Nanobody design against universal stress protein UspA

The target is universal stress protein UspA from Halobacteriales.

Target sequence: MCLLGEYCCMTTYLVGTDGLETSAALSEYLGETVREGDVVHVVCALGPTPEQAEIDRGEEAIAVFADGLGDRISVEHHRPIRSTPPARELLITAREVDADRIVVGLRQHSRTERVISGSTAQDVLKNADRPVVAVPLDAA

Starting nanobody, numbered sequentially along the chain: QVQLQESGGGLVQAGGSLRLSCVASGRPVEELFMVWFRQAPGKERKFVAAIGGERTYYAESVKGRFTISRDNAKNTVHLQMNSLKPEDTAVYYCHSYDSDYDESYWGKGTQVTVSS

The predicted pose of the binder on its target:
Amino acid sequence: MCLLGEYCCMTTYLVGTDGLETSAALSEYLGETVREGDVVHVVCALGPTPEQAEIDRGEEAIAVFADGLGDRISVEHHRPIRSTPPARELLITAREVDADRIVVGLRQHSRTERVISGSTAQDVLKNADRPVVAVPLDAA
Amino acid sequence: QVQLQESGGGLVQAGGSLRLSCVASGRPVEELFMVWFRQAPGKERKFVAAIGGERTYYAESVKGRFTISRDNAKNTVHLQMNSLKPEDTAVYYCHSYDSDYDESYWGKGTQVTVSS
Repeated sequence: MCLLGEYCCMTTYLVGTDGLETSAALSEYLGETVREGDVVHVVCALGPTPEQAEIDRGEEAIAVFADGLGDRISVEHHRPIRSTPPARELLITAREVDADRIVVGLRQHSRTERVISGSTAQDVLKNADRPVVAVPLDAA
Repeated sequence: QVQLQESGGGLVQAGGSLRLSCVASGRPVEELFMVWFRQAPGKERKFVAAIGGERTYYAESVKGRFTISRDNAKNTVHLQMNSLKPEDTAVYYCHSYDSDYDESYWGKGTQVTVSS
């Protein structure tokens, strides 16, 4: 039990998502890890000129966390529009919110001929100044 | 292109059960990330449950009461809704995401009304 009151037991997470599947997987991980009073910041980096379809998918992806984690966890949504790669955007936001941990998805390969890489997770791991949790995504 | 059609909605008393179905066409349902959303009047659309590969996911408000499943032979996703409450009243939408084409598709929705 924390002797210094409620705030010394609080953990702040920064979570990067790029879609509904990533959000569902990360929300499941967080649901098993976070405690009442923790704060989850969710980032979906859109870049400087997102199309409406990208904005809509981003909003849907971010919303999964509030629904998945429920009312006992504080969820803060971020959709930065910067000309920066997604990994750098996550690192910047983690500093801005003073996150204790960064959480990202690690994507392997699709079940078809298309290949989806986890280069964002690798870049975050390479450049982070705080602990990073990489959650494997279900590729099939 | 993927097309989705929901069925199974209706009026039910609190504590009752309903089973929703979403028939997909155009792609095998096992290759899709399938999601149920719901939208109550005047409110934003909310995530309910999802199935992709062999994994299932649930919103906190429905855990233990709702079960999502997939029937690959019929190309259908089901949402078994038990212990229904008035706050479950909403239009339920089936959603699919096709990672091979980075495209998403929506059904037209099915109404679920839970009376007290």

All structures and binding changes described here are computational predictions, not experimental observations.

Trial 1 is F33Y, at a CDR1 phenylalanine that rests on target L20 and E21. The F33Y variant shows reduced predicted binding, and the starting design remains the parent sequence. The variant cannot be placed reliably on the target, so its contacts are unknown. The added hydroxyl may be hard to accommodate against this helix.

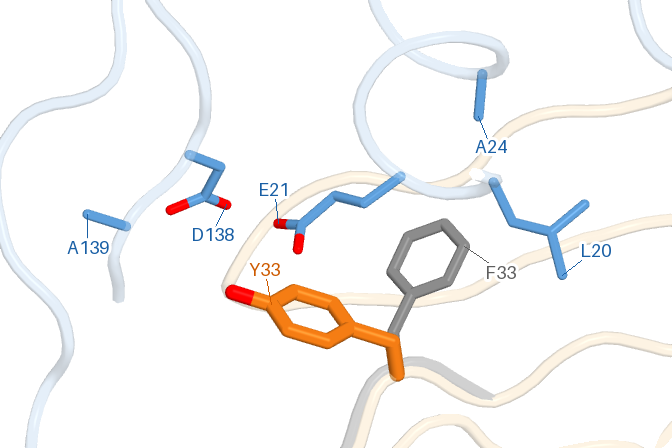
F33Y overlaid on the parent's pose near target L20, E21 and A24, with the old side chain gray, the new one orange and target residues blue. Dashes in these pictures mark polar contacts in a single prediction; some don't hold up in repeat predictions, and the text doesn't count them.

Trial 2 is Y57N+S99D. In CDR2, Y57 lies across target A24, A25 and E28, while S99 in CDR3 has no stable partner. Predicted affinity is diminished versus the parent sequence, and no dependable binding mode emerges. Asparagine probably cannot cover the small alanines as a ring does, though either mutation could be responsible.

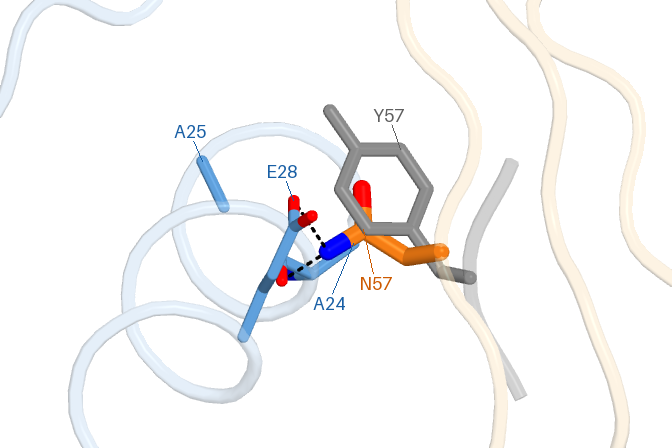
Y57N beside target A24, A25 and E28.

Trial 3, V35L+D102W, changes a CDR1 valine that grazes target L20 and a CDR3 aspartate that grazes target R57. The predicted consequence is weakened binding. The nanobody's placement becomes uncertain, so contacts cannot show whether either larger side chain causes crowding.

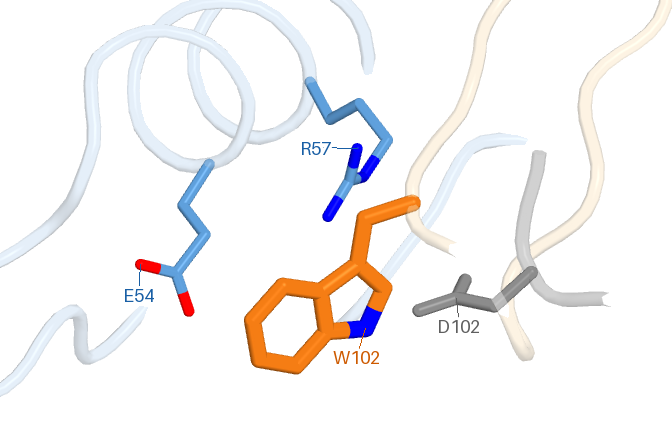
D102W overlaid on the parent's pose, with target E54 and R57.

Trial 4 is E31D+S104D. E31 in CDR1 only just reaches target R111, as S104 in CDR3 does target R57. The variant shows reduced binding in the model and has no well-defined pose. An aspartate near each arginine looks complementary, and the cause of the loss is unclear.

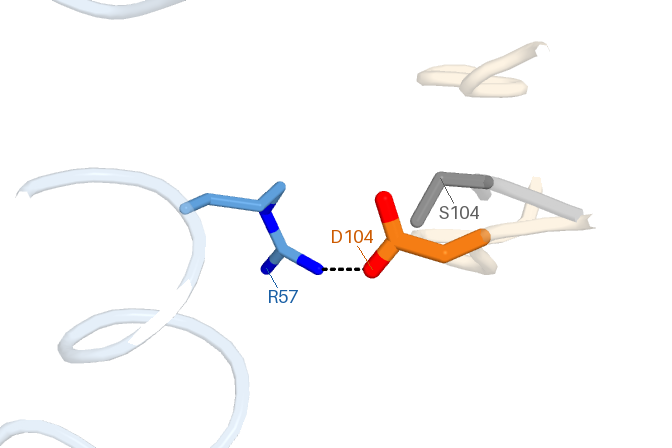
S104D next to target R57.

Trial 5, F33W+D102E, replaces the ring lying on target L20 and E21 and the aspartate at the edge of target R57. Computed affinity falls below that of the parent sequence. The complex is too uncertain to yield contacts, but tryptophan may be too bulky for the space phenylalanine occupies.

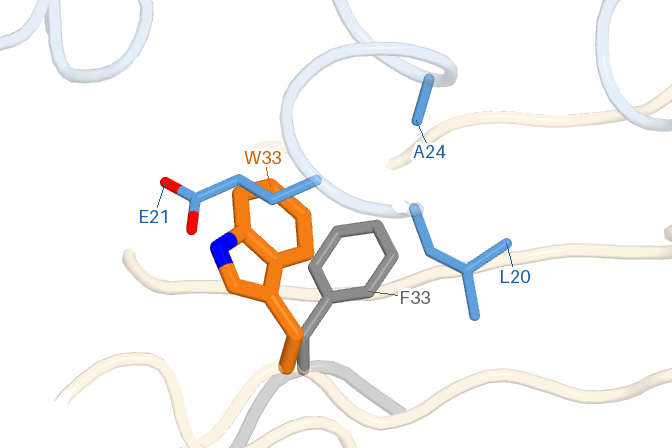
F33W with target L20, E21 and A24.

Trial 6 is F33Y+R55N. F33 contacts target L20 and E21, and R55 in CDR2 forms a salt bridge with target E28. The expected result is weakened binding, again without a trustworthy pose. F33Y is unfavorable alone, and removing the positive charge opposite target E28 may add to the cost.

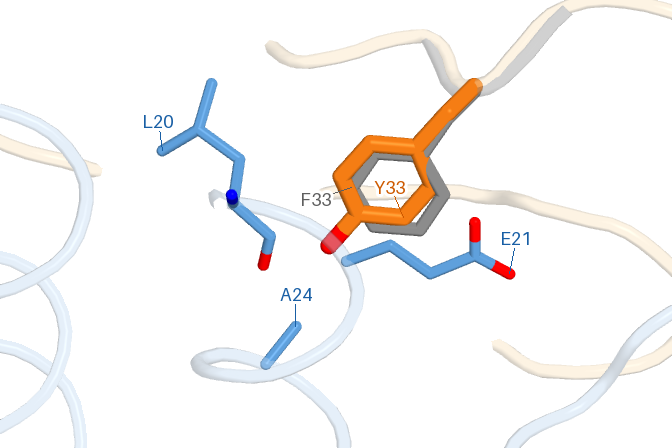
F33Y superimposed on the parent's pose, with target L20, E21 and A24.

Trial 7 is A59F+D100I. A59 in CDR2 sits against target D67, and D100 in CDR3 against target T112. This variant shows poorer predicted binding, and its orientation is unresolved. A large ring at 59 could disturb the backbone hydrogen bonds that binder F47 and E60 make with target D67, although A59F is not tested alone.

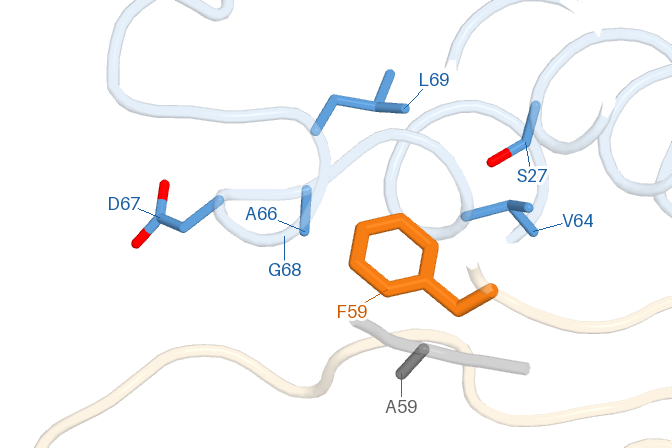
A59F among target V64, D67, G68 and L69.

Trial 8, F33Y+G53Y, alters the ring on target L20 and E21 together with a CDR2 glycine that has no persistent contact. Modelled affinity is diminished relative to the parent sequence. No reliable complex is obtained, and since F33Y alone could account for that, the trial says little about position 53.

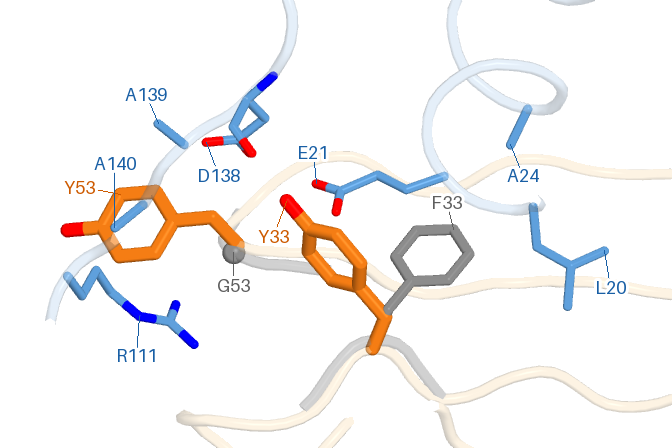
F33Y+G53Y overlaid on the parent's pose, with target L20, E21, R111 and D138 to A140.

Trial 9 is S104D alone, at the serine that brushes target R57. The consequence is weaker predicted binding. The pose is too uncertain to explain why, but the aspartate is unfavorable even without E31D.

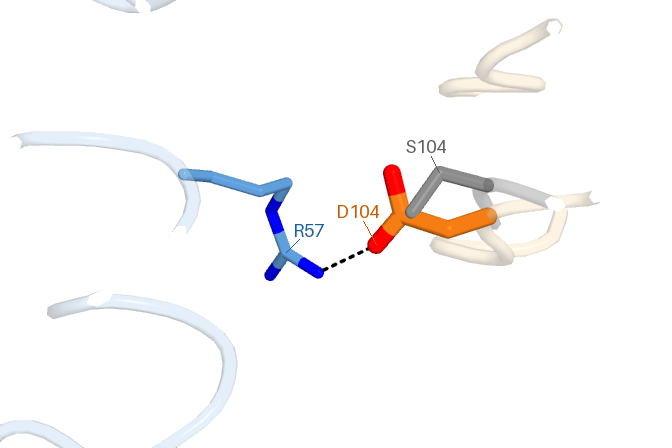
S104D and target R57.

Trial 10 is S99R, at the CDR3 serine with no stable target contact. The S99R variant shows greatly improved predicted binding and becomes the parent sequence. R99 lies near target R107, a like-charge pairing that does not explain the gain, while framework F37 picks up a contact with target V64. The arginine may suit the broadly acidic surroundings, including target D18 and E21, and help seat the nanobody.

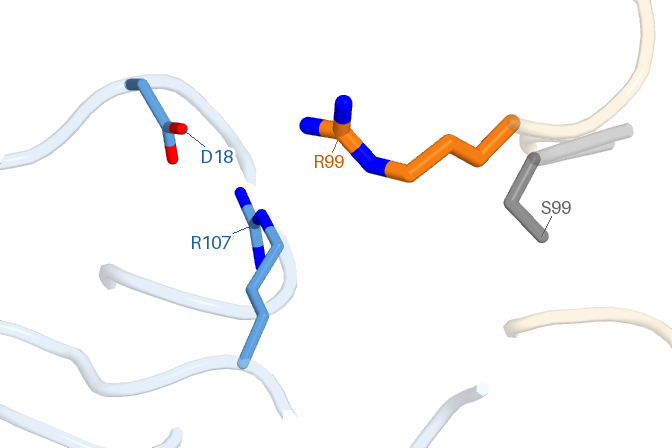
S99R with target D18 and R107.

Trial 11 is R55L+Y97N. R55 pairs with target E28, and Y97 in CDR3 lightly touches target R57. Predicted affinity is sharply diminished versus the parent sequence. L55 only skims target A139, N97 has no lasting contact, F37 leaves target V64, and R99 moves away from target R107. Losing the salt bridge is a plausible cause, but losing the ring at 97 may also matter.

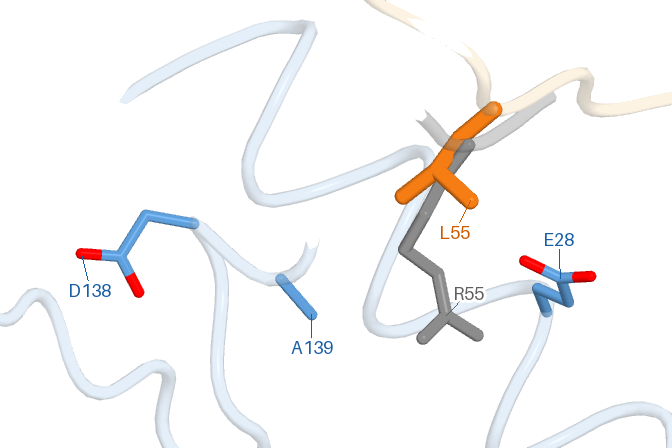
R55L near target E28, D138 and A139.

Trial 12 applies S104D to the parent sequence carrying S99R, where S104 still just reaches target R57. The modelled consequence is weakened binding. D104 lies against that arginine and forms a salt bridge with it, but F37 loses target V64. The new ion pair may not repay the cost of desolvating the aspartate and giving up hydrophobic packing.

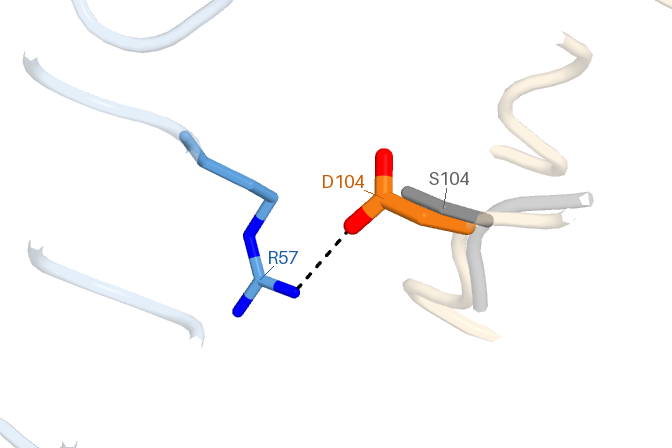
S104D alongside target R57.

Trial 13 is G53Y+S104Y, replacing the glycine that lacks a steady partner and the serine at the margin of target R57. The variant shows improved predicted binding, and both mutations join the parent sequence. Y53 makes a backbone hydrogen bond to target D138 and covers A139 and A140, while Y104 leans on target R57. Binder E54 comes close to the like-charged target D138, and F37 loses target L20. The added aromatic packing probably outweighs these costs, though neither tyrosine can be credited separately.

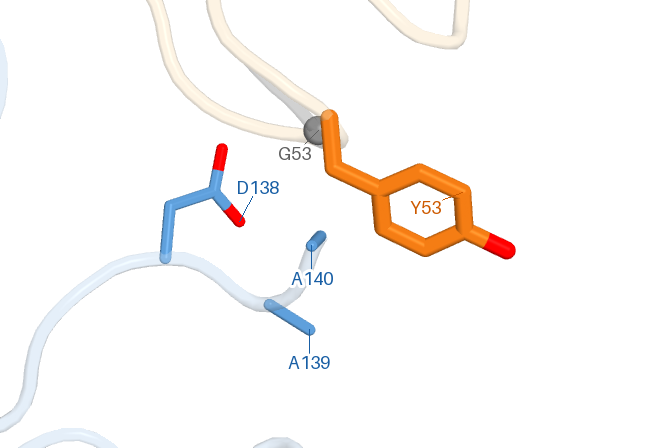
G53Y with target D138, A139 and A140.

Trial 14 is R55K+Y104D. R55 now lies against target D138 and makes a backbone hydrogen bond to it, and Y104 rests on target R57. Computed affinity drops far below that of the parent sequence. K55 keeps the D138 contacts and pairs with target E28, D104 pairs with target R57, and binder R45 pairs with target E60. Y97 also packs against target R57, but F37 trades target V64 for L20, and F47 loses target G68. Extra salt bridges apparently fail to offset the lost ring and shifted framework packing, consistent with the earlier aspartates at 104.

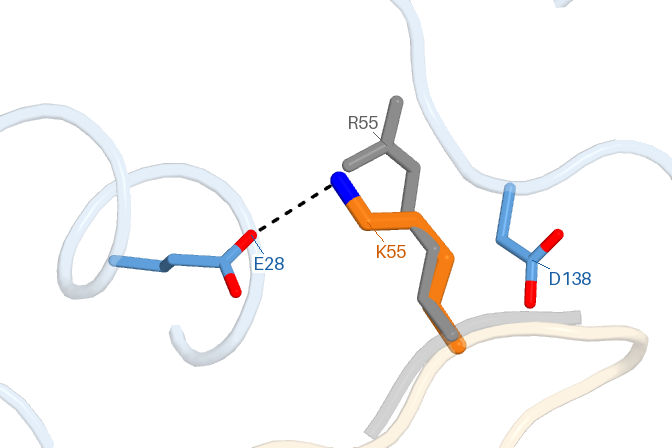
R55K with target E28 and D138.

Trial 15 is R55K+D100E. R55 again starts against target D138, while D100 no longer has a steady contact. The predicted consequence is strengthened binding, and both mutations are kept. K55 retains the D138 contacts and adds a salt bridge to target E28, Y53 gains packing against target D138, and E100 has no stable partner. The contacts suggest lysine as the contributor, but D100E is not ruled out. The result also points to Y104D as the likelier liability in trial 14.

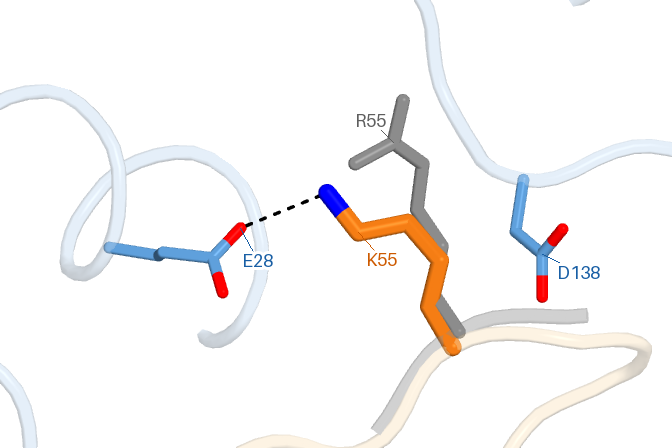
R55K beside target E28 and D138.

The best design is G53Y+R55K+S99R+D100E+S104Y, which has a confidently modelled interface and is predicted to bind far better than the start.

Final sequence: QVQLQESGGGLVQAGGSLRLSCVASGRPVEELFMVWFRQAPGKERKFVAAIGYEKTYYAESVKGRFTISRDNAKNTVHLQMNSLKPEDTAVYYCHSYDREYDEYYWGKGTQVTVSS

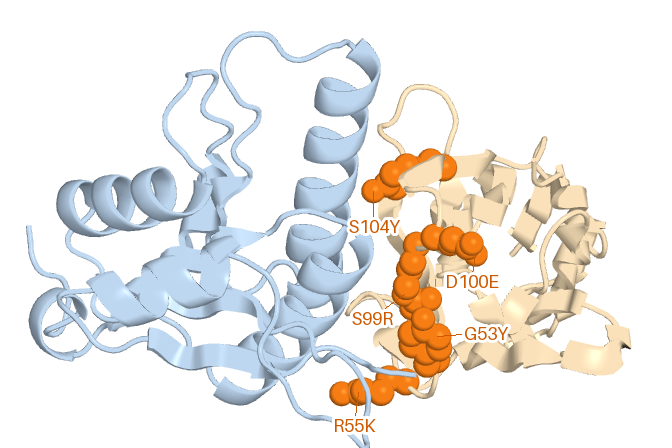
The whole final complex, with the target pale blue, the binder pale orange and side chains that differ from the start as orange spheres.

The predictions favor a binder that lays aromatic side chains over the target's helices: F33 on L20 and E21, Y57 on A24, A25 and E28, F37 on V64, F47 on V64, D67 and G68, and Y104 on L20 and R57. Y53 extends this coverage to the target's C-terminal D138 to A140. Target D67 is held by a salt bridge from binder K46, backbone hydrogen bonds from binder F47 and E60, and packing from the small A59.

They also favor positive side chains facing the target's acidic helix. Arginine at 99 is the only mutation with an isolated large gain, and in the final model it forms a salt bridge with target E21, while lysine at 55 pairs with target E28. Binder E54 adds a salt bridge to target R111, and H95 a hydrogen bond to target E60.

The clearest things to avoid, by these predictions, are tyrosine at 33 and aspartate at 104, each unfavorable alone. Tryptophan at 33, a neutral residue at 55, asparagine at 57 and a bulky ring at 59 are also suspect, though tested only alongside other mutations. Added salt bridges do not appear to pay when the framework loses its packing around target V64.